Designing a nanobody against a DUF2922 domain

The site on this DUF2922 domain-containing protein from Eubacteriales poses a mixed chemical problem. It combines a strand, a helix and a loop, with oily side chains lying close to charged ones. A binder must cover the oily parts without denying polar groups a partner or access to water.

Target: MAITTKKVLRMTFSNAAGKAVTISLNQPKEGITVAEIESVMDQIISKDIFFTSGGGLVSKRDIKIVDTTTEDLYEQPEG

Starting nanobody: QVQLQESGGGLVQAGGSLRLSCAASGSSAIFAIMGWYRQAPGKLRELVAAISRKGIAKYADSVKGRFTISRDNAKNTVYLQMNSLKAEDTAVYYCNALQETHDGWQAYWGQGTQVTVSS

Predicted starting complex, target first:
Amino acid sequence: MAITTKKVLRMTFSNAAGKAVTISLNQPKEGITVAEIESVMDQIISKDIFFTSGGGLVSKRDIKIVDTTTEDLYEQPEG
Amino acid sequence: QVQLQESGGGLVQAGGSLRLSCAASGSSAIFAIMGWYRQAPGKLRELVAAISRKGIAKYADSVKGRFTISRDNAKNTVYLQMNSLKAEDTAVYYCNALQETHDGWQAYWGQGTQVTVSS
Repeated sequence: MAITTKKVLRMTFSNAAGKAVTISLNQPKEGITVAEIESVMDQIISKDIFFTSGGGLVSKRDIKIVDTTTEDLYEQPEG
Repeated sequence: QVQLQESGGGLVQAGGSLRLSCAASGSSAIFAIMGWYRQAPGKLRELVAAISRKGIAKYADSVKGRFTISRDNAKNTVYLQMNSLKAEDTAVYYCNALQETHDGWQAYWGQGTQVTVSS
């Protein structure tokens, strides 16, 4: 039986069409601040490095940490 | 698990050159965007350059004309050629890769490589 934990940083933007676009980062650095995340998101917007079907990214919408714990209750025996 | 490994950092005199490399492992997918950020002590992480799968590059104003980003899709590797280095370029340089998924985008970061420019 194994227990794992996983943190995912989710950064959501609005594109030019008004649709949400989310960039996920697994296992963000411990101690990362909102200011650091906002700075990277702002630069992604200002440098126009993304292309989406609804146009470029124009604003920040949401920043979340999603914390997930998984417990494996069965492992297939080796044959 | 996708992992990004930077190399090529070091100490160099002002006016000198370095070439950074970042190789991705754990995936055969060609990333939509790869790039470089840098962070000096006490400052926020700054975008340096990004390059699309098709080779379209974007640069921070502070490095235009001095730095060149390129990628080798067959090797899942991105490079940063840094010429005419200045003391202000001293930072830890981080590799970044972005992969499109069904539900959005997945980002990956390297652990960083130190670049120190001495006068």

Structures and changes in binding are all predicted here, and none is measured. Numbering runs sequentially along each chain, not by an antibody scheme. Every mutation is in the nanobody, and each step is compared with the working design, the best so far.

1. Lys58 in CDR2 salt-bridges target Asp48, hydrogen-bonds to its backbone and touches target Ile49. Tyr59 grazes target Lys47, and Gln106 in CDR3 hydrogen-bonds to the target's Ser24 backbone. Is the p.Lys58Phe, p.Tyr59Leu, p.Gln106Tyr variant a stronger or weaker binder? Result: weaker, by prediction. Phe58 rests against target Lys47 and Ile49, and Tyr106 against target Ser24, but the polar bonds are gone. Losing them together may explain the drop.

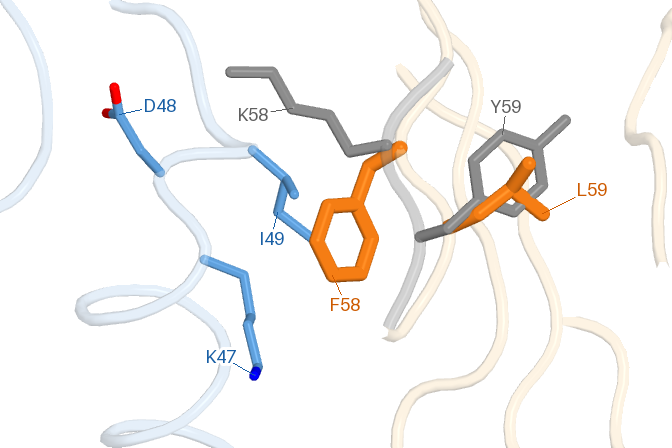
Mutations p.Lys58Phe and p.Tyr59Leu near target Lys47, Asp48 and Ile49, with old side chains gray, new ones orange and target residues blue. Each close-up shows one of several predicted models, with close polar atoms joined by dashes; only those that persist from model to model count as bonds in the text.

2. In CDR3, Leu98 and Trp105 both touch target Phe50. Trp105 also covers target Ile23 and pairs its backbone with target Thr22 and Ser24, beside Gln106. Is binding impaired by p.Leu98Ile, p.Trp105Asp and p.Gln106Arg? Result: yes, severely in the model. No reliable complex emerges. Trading a large ring for a carboxylate against oily residues is a plausible cause.

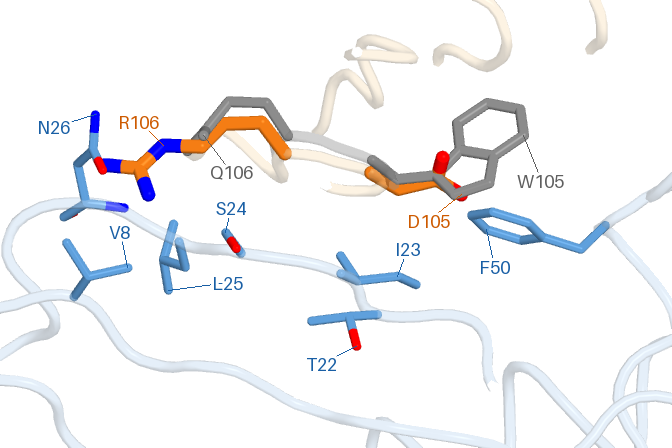
Mutations p.Trp105Asp and p.Gln106Arg overlaid on the earlier pose, by target Ile23, Ser24 and Phe50.

3. Tyr59 skims target Lys47, while Leu98 leans on target Phe50. How would a binder with p.Tyr59Trp and p.Leu98Asn fare? Result: likely far worse. The model cannot place it with confidence. A small polar amide probably covers a phenyl ring poorly.

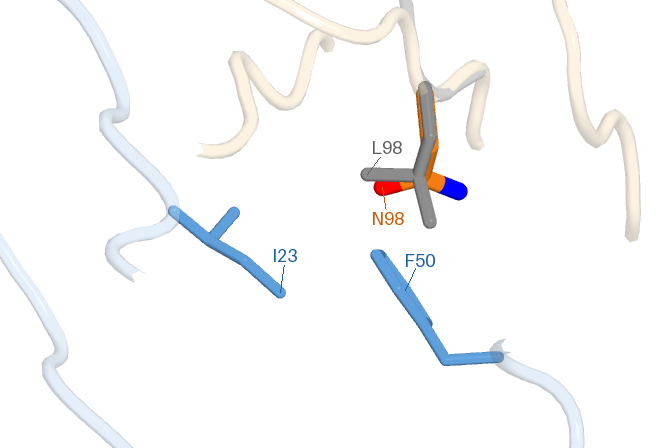
Mutation p.Leu98Asn overlaid on the earlier pose, by target Ile23 and Phe50.

4. Gln106 bonds to target Ser24, and Tyr108 in CDR3 brushes target Leu25. Is p.Gln106Leu with p.Tyr108Arg affinity-enhancing, affinity-reducing or neutral? Result: predicted to be affinity-reducing. Leu106 touches target Ser24 without the hydrogen bond, and Arg108 hardly reaches target Asn26. Lys58 loses its salt bridge, while Asp103 gains backbone pairing with target Thr22. These mixed changes single out no cause.

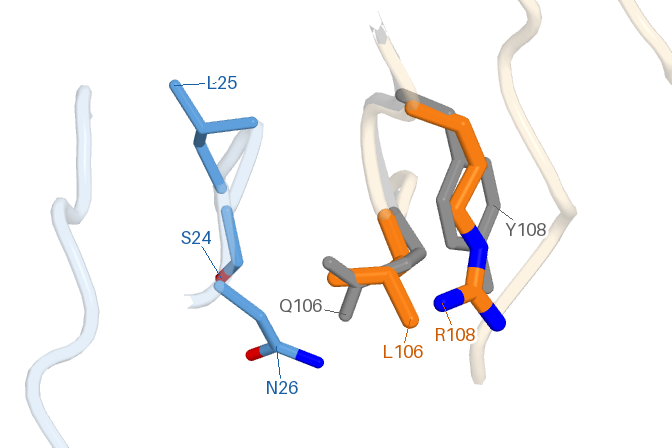
Mutations p.Gln106Leu and p.Tyr108Arg by target Ser24, Leu25 and Asn26.

5. Leu98 and Trp105 share target Phe50, while Ala107 in CDR3 pairs its backbone with target Ser24 and touches target Leu25. What is the outcome of p.Leu98Glu, p.Trp105Asp and p.Ala107Met? Result: a large predicted reduction. No convincing pose remains. Acids are probably costly to bury on this oily patch, and the methionine cannot be judged separately.

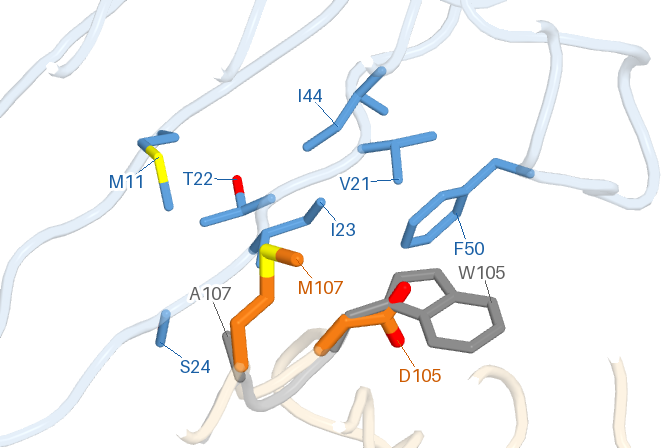
Mutations p.Trp105Asp and p.Ala107Met overlaid on the earlier pose, by target Met11, Ile23 and Phe50.

6. Leu98 and Ala107 face target Phe50 and Leu25, respectively. Do p.Leu98Gln and p.Ala107Asp make a stronger or weaker binder? Result: much weaker, by prediction. The docking is uncertain. Both new side chains favor water, which their hydrophobic neighbors would probably exclude.

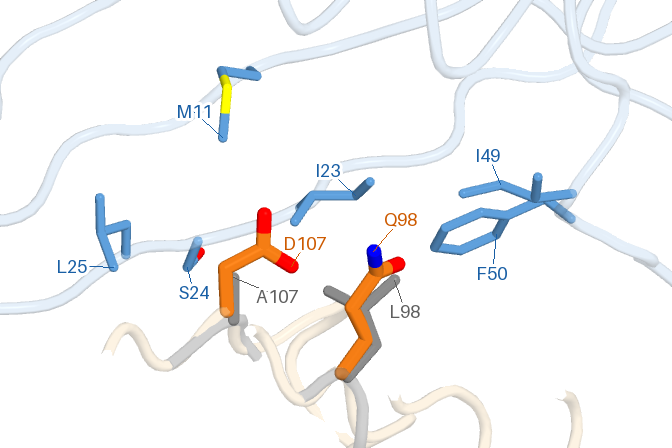
Mutations p.Ala107Asp and p.Leu98Gln overlaid on the earlier pose, by target Leu25 and Phe50.

7. Lys54 in CDR2 has no lasting target contact, whereas Lys58 engages target Asp48 and Ile49. Do p.Lys54Arg and p.Lys58Arg impair binding? Result: no, it is predicted to be preserved, and the working design stays. Arg54 remains unengaged. Arg58 keeps the backbone hydrogen bond and the packing without the salt bridge, suggesting that the bridge is dispensable.

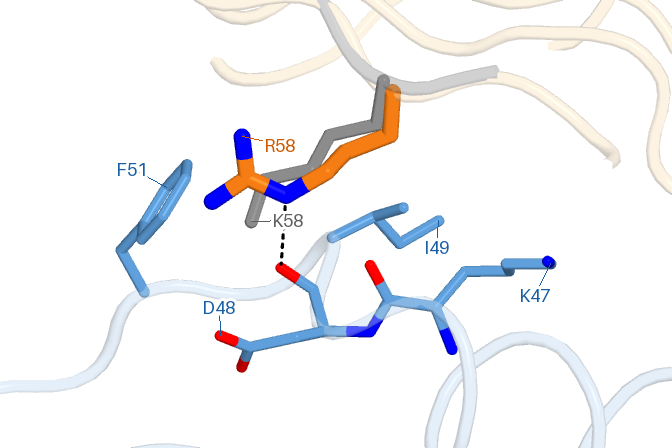
Mutation p.Lys58Arg by target Asp48 and Ile49.

8. Leu98 contacts target Phe50, while CDR3's Gly104 and Tyr108 graze target Thr22 and Leu25. How would p.Leu98Ile, p.Gly104Asn and p.Tyr108Phe fare together? Result: likely better, so all three enter the working design. The new residues touch much the same partners, while Lys58 loses its backbone hydrogen bond and Ala107 leaves target Leu25. The contacts do not explain the gain.

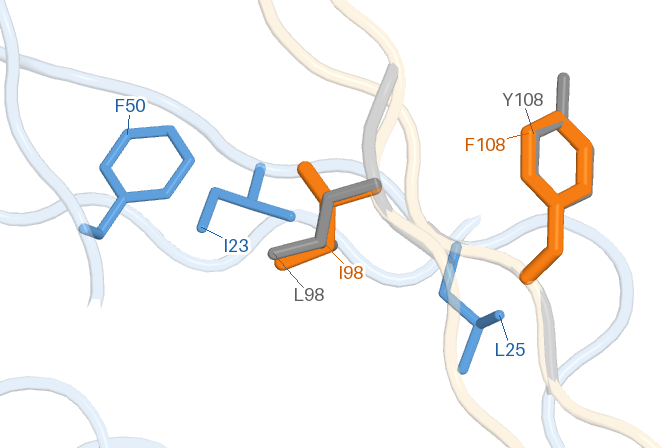
Mutations p.Leu98Ile and p.Tyr108Phe by target Ile23, Leu25 and Phe50.

9. Ile98 now meets target Phe50, and Phe108 skims target Leu25. Is p.Ile98Tyr with p.Phe108Tyr affinity-enhancing, affinity-reducing or neutral? Result: predicted to be affinity-enhancing, and both are kept. Tyr98 spans target Ile23 and Phe50, the restored Tyr108 makes no stable contact, and Asn104 gains a hydrogen bond to the target's Thr22 backbone. The ring at 98 plausibly covers more hydrophobic surface.

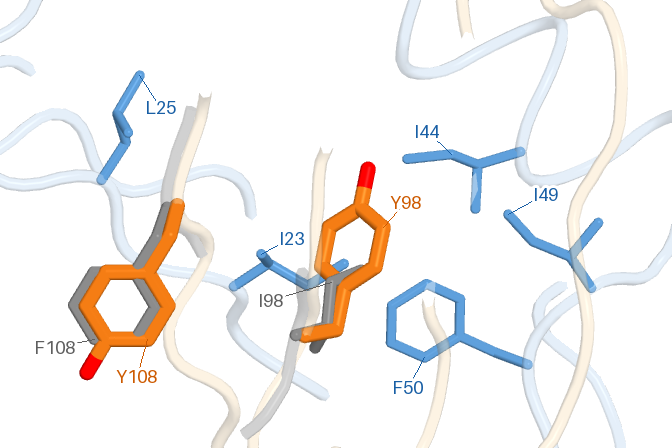
Mutations p.Ile98Tyr and p.Phe108Tyr by target Ile23, Leu25 and Phe50.

10. Neither Ile56 in CDR2 nor Tyr108 steadily touches the target. What is the outcome of p.Ile56Trp and p.Tyr108Arg? Result: a large computed reduction. No dependable pose is found. The old contacts offer no explanation, though Arg108 also featured in step 4.

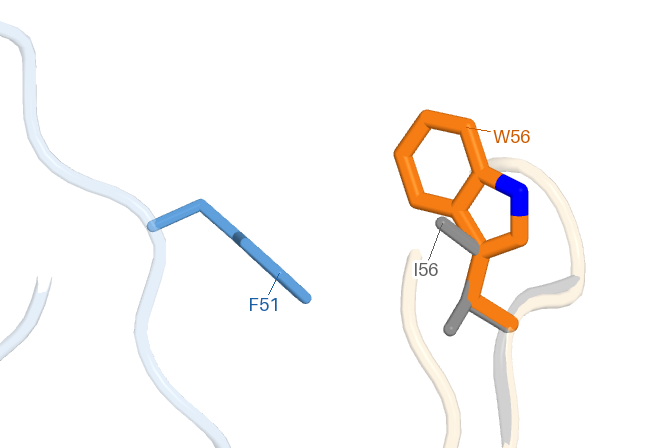
Mutation p.Ile56Trp overlaid on the earlier pose, by target Phe51.

11. Ile33 in CDR1 lies against target Phe50, and Ala50 in CDR2 against target Ile49. Do p.Ile33Asp and p.Ala50Ile give a stronger or weaker binder? Result: much weaker, by prediction. Both positions lose contact, and framework Asp61 loses its salt bridge to target Lys47. Charge at 33 or bulk at 50 may displace the target's loop.

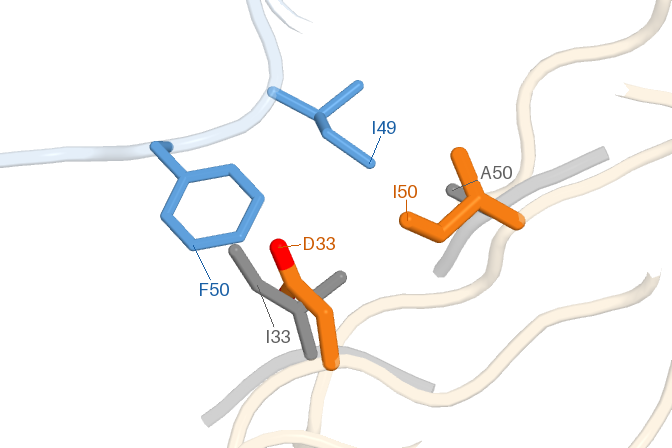
Mutations p.Ile33Asp and p.Ala50Ile by target Ile49 and Phe50.

12. Tyr98 and Trp105 both cover target Ile23 and Phe50. Is binding impaired by p.Tyr98Leu and p.Trp105Asp? Result: yes, heavily in the model. No trustworthy complex forms. Leucine at 98 supported a pose in the starting design, so suspicion falls mainly on Asp105.

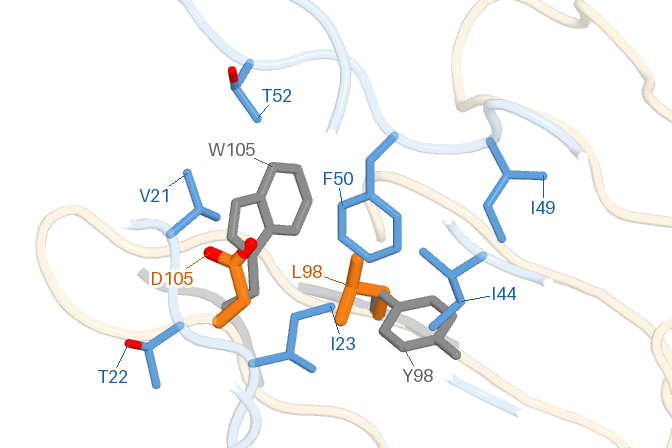
Mutations p.Trp105Asp and p.Tyr98Leu overlaid on the earlier pose, by target Ile23 and Phe50.

13. Tyr59 brushes target Lys47, and Tyr98 sits on target Ile23 and Phe50. How would a binder with p.Tyr59Lys and p.Tyr98Pro fare? Result: likely far worse. Its placement is unresolved. Proline removes the aromatic ring and may distort the base of CDR3.

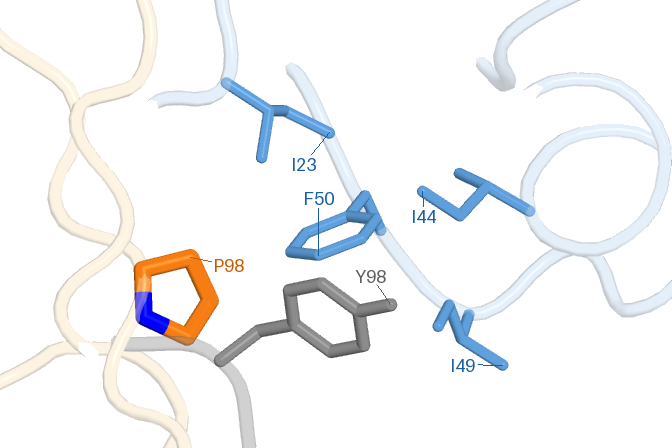
Mutation p.Tyr98Pro by target Ile23 and Phe50.

14. Tyr98 covers target Ile23 and Phe50, while Tyr59 and Tyr108 make little or no contact. Is the p.Tyr59Thr, p.Tyr98Glu, p.Tyr108Phe variant affinity-enhancing, affinity-reducing or neutral? Result: predicted to be strongly affinity-reducing. No firm pose appears. Phe108 was tolerated earlier, making a buried charge at 98 the likelier cause, though Thr59 may contribute.

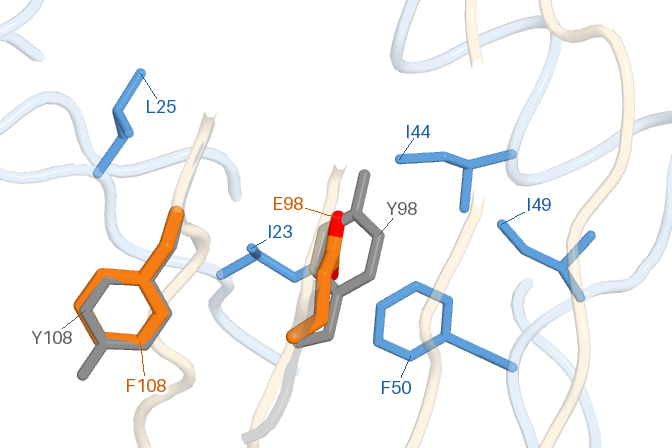
Mutations p.Tyr98Glu and p.Tyr108Phe overlaid on the earlier pose, by target Ile23, Leu25 and Phe50.

15. Ser52 in CDR2 hardly reaches target Phe51, and Ala107 pairs its backbone with target Ser24. What is the outcome of p.Ser52His and p.Ala107Met? Result: a predicted improvement, and both join the working design. His52 and Ile56 now meet target Phe51. Met107 keeps the backbone pairing and reaches target Met11, Ile23 and Leu25. Framework Trp109 gains target Val40, and Lys58 salt-bridges target Asp48. Both larger side chains probably fill spare room, but their contributions cannot be separated.

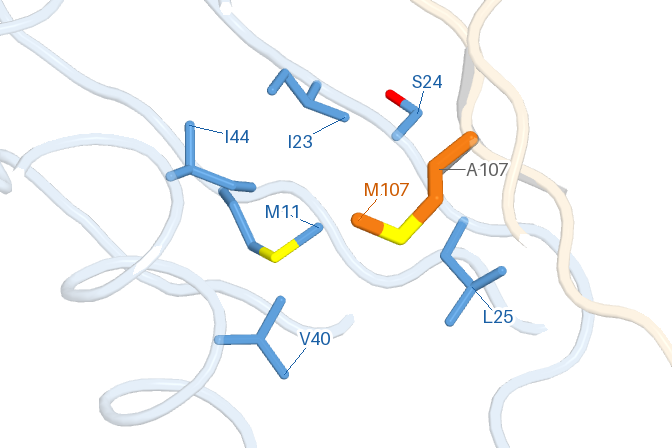
Mutation p.Ala107Met among target Met11, Ile23 and Leu25.

16. Tyr59 skims target Lys47, while Tyr98 spans target Ile23 and Phe50. Do p.Tyr59Arg and p.Tyr98Arg make a stronger or weaker binder? Result: weaker, by prediction. Arg59 is unengaged. Arg98 still touches target Phe50 and salt-bridges target Asp48, but it leaves target Ile23, and Lys58 loses its own bridge. The new ion pair apparently does not repay the lost packing.

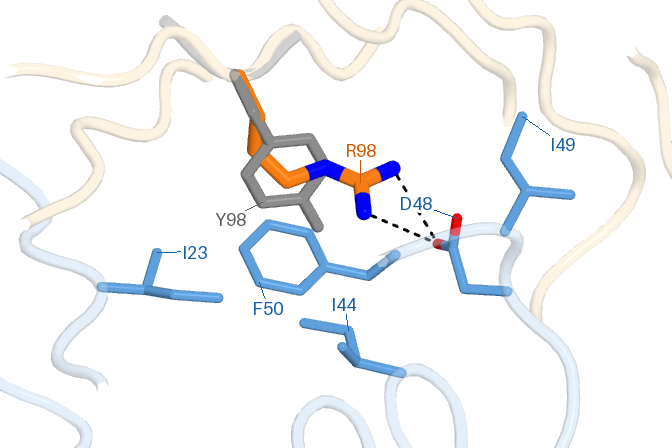
Mutation p.Tyr98Arg by target Ile23, Asp48 and Phe50.

17. Ile33, Tyr98 and Trp105 all converge on target Phe50. Do p.Ile33Val, p.Tyr98Glu and p.Trp105Asp impair binding? Result: yes, greatly in the model. The nanobody docks differently, with Val33 on target Phe51, Glu98 hydrogen-bonded to target Ser53 and Asp105 salt-bridged to target Lys19. The acids find polar partners, apparently at the price of abandoning target Phe50.

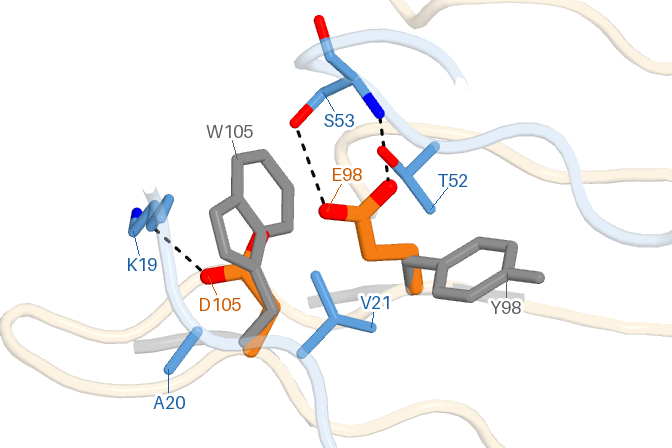
Mutations p.Trp105Asp and p.Tyr98Glu by target Lys19 and Ser53, with the old binder overlaid on the variant's pose.

18. Asn104 and Gln106 hydrogen-bond to the target backbone at Thr22 and Ser24. How would p.Asn104Ser with p.Gln106Leu fare? Result: likely on par, and neither is kept. Ser104 still touches target Thr22, and Leu106 only grazes target Ser24. Both hydrogen bonds disappear, as does the Lys58 salt bridge, so none seems essential here.

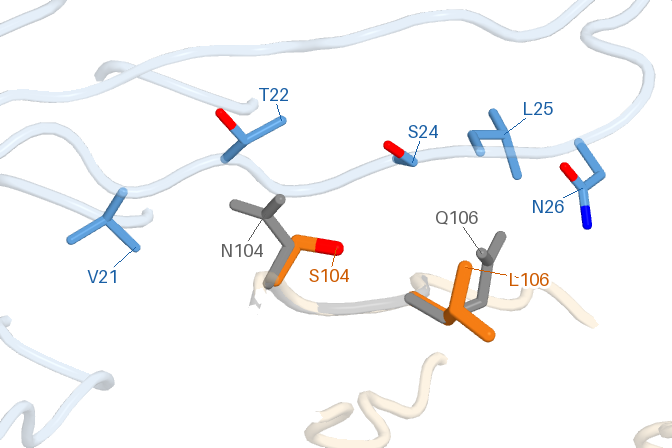
Mutations p.Gln106Leu and p.Asn104Ser by target Thr22 and Ser24.

19. Trp105 covers target Ile23 and Phe50, while Met107 nestles among target Met11, Ile23 and Leu25. Is p.Trp105Asn with p.Met107Trp affinity-enhancing, affinity-reducing or neutral? Result: predicted to be strongly affinity-reducing. No credible pose survives. Asparagine probably leaves the oily patch uncovered, and tryptophan may be too bulky at 107.

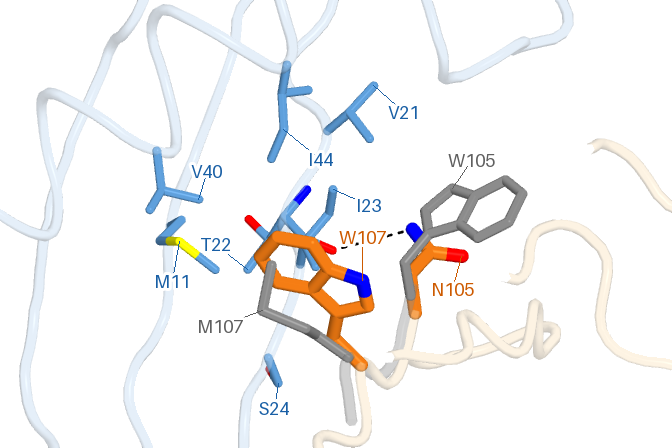
Mutations p.Met107Trp and p.Trp105Asn overlaid on the earlier pose, by target Met11, Ile23 and Ser24.

The best design comes from step 15 and carries p.Ser52His, p.Leu98Tyr, p.Gly104Asn and p.Ala107Met. It is predicted to bind far better than the start, with a confidently modelled interface.

Final nanobody: QVQLQESGGGLVQAGGSLRLSCAASGSSAIFAIMGWYRQAPGKLRELVAAIHRKGIAKYADSVKGRFTISRDNAKNTVYLQMNSLKAEDTAVYYCNAYQETHDNWQMYWGQGTQVTVSS

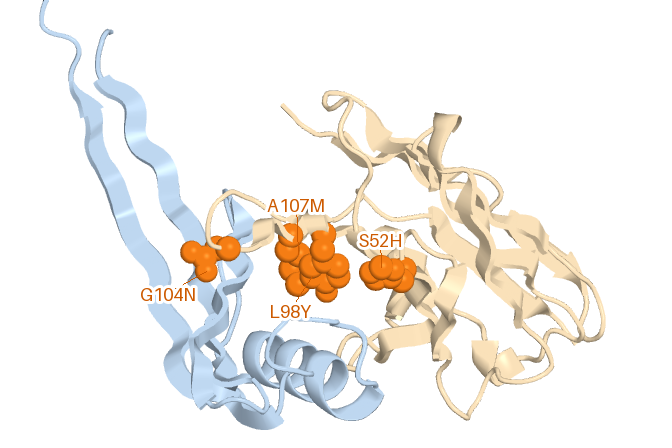
The final complex, with the target pale blue, the binder pale orange and side chains that differ from the start as orange spheres.

For this target, the predictions favor hydrophobic cover beside a paired backbone. Nanobody positions 105 and 107 bond along the target strand at Thr22 and Ser24. Aromatic Tyr98 and Trp105 cover target Ile23 and Phe50, while flexible Met107 reaches target Met11 and Leu25. Nonpolar Ile33, small Ala50, and His52 with Ile56 meet the target loop from Ile49 to Phe51. Framework residues hold the target helix, and Lys58 and Asp61 complement target Asp48 and Lys47, although individual side-chain bonds at 58, 104 and 106 look expendable.

The predictions disfavor charged or small polar residues at 33, 98, 105 and 107, and proline at 98. Extra bulk at 50, tryptophan at 56 or 107, arginine at 108 and replacements of Tyr59 also appear only in poorer variants. Each of these came with other mutations, so the individual blame remains an inference.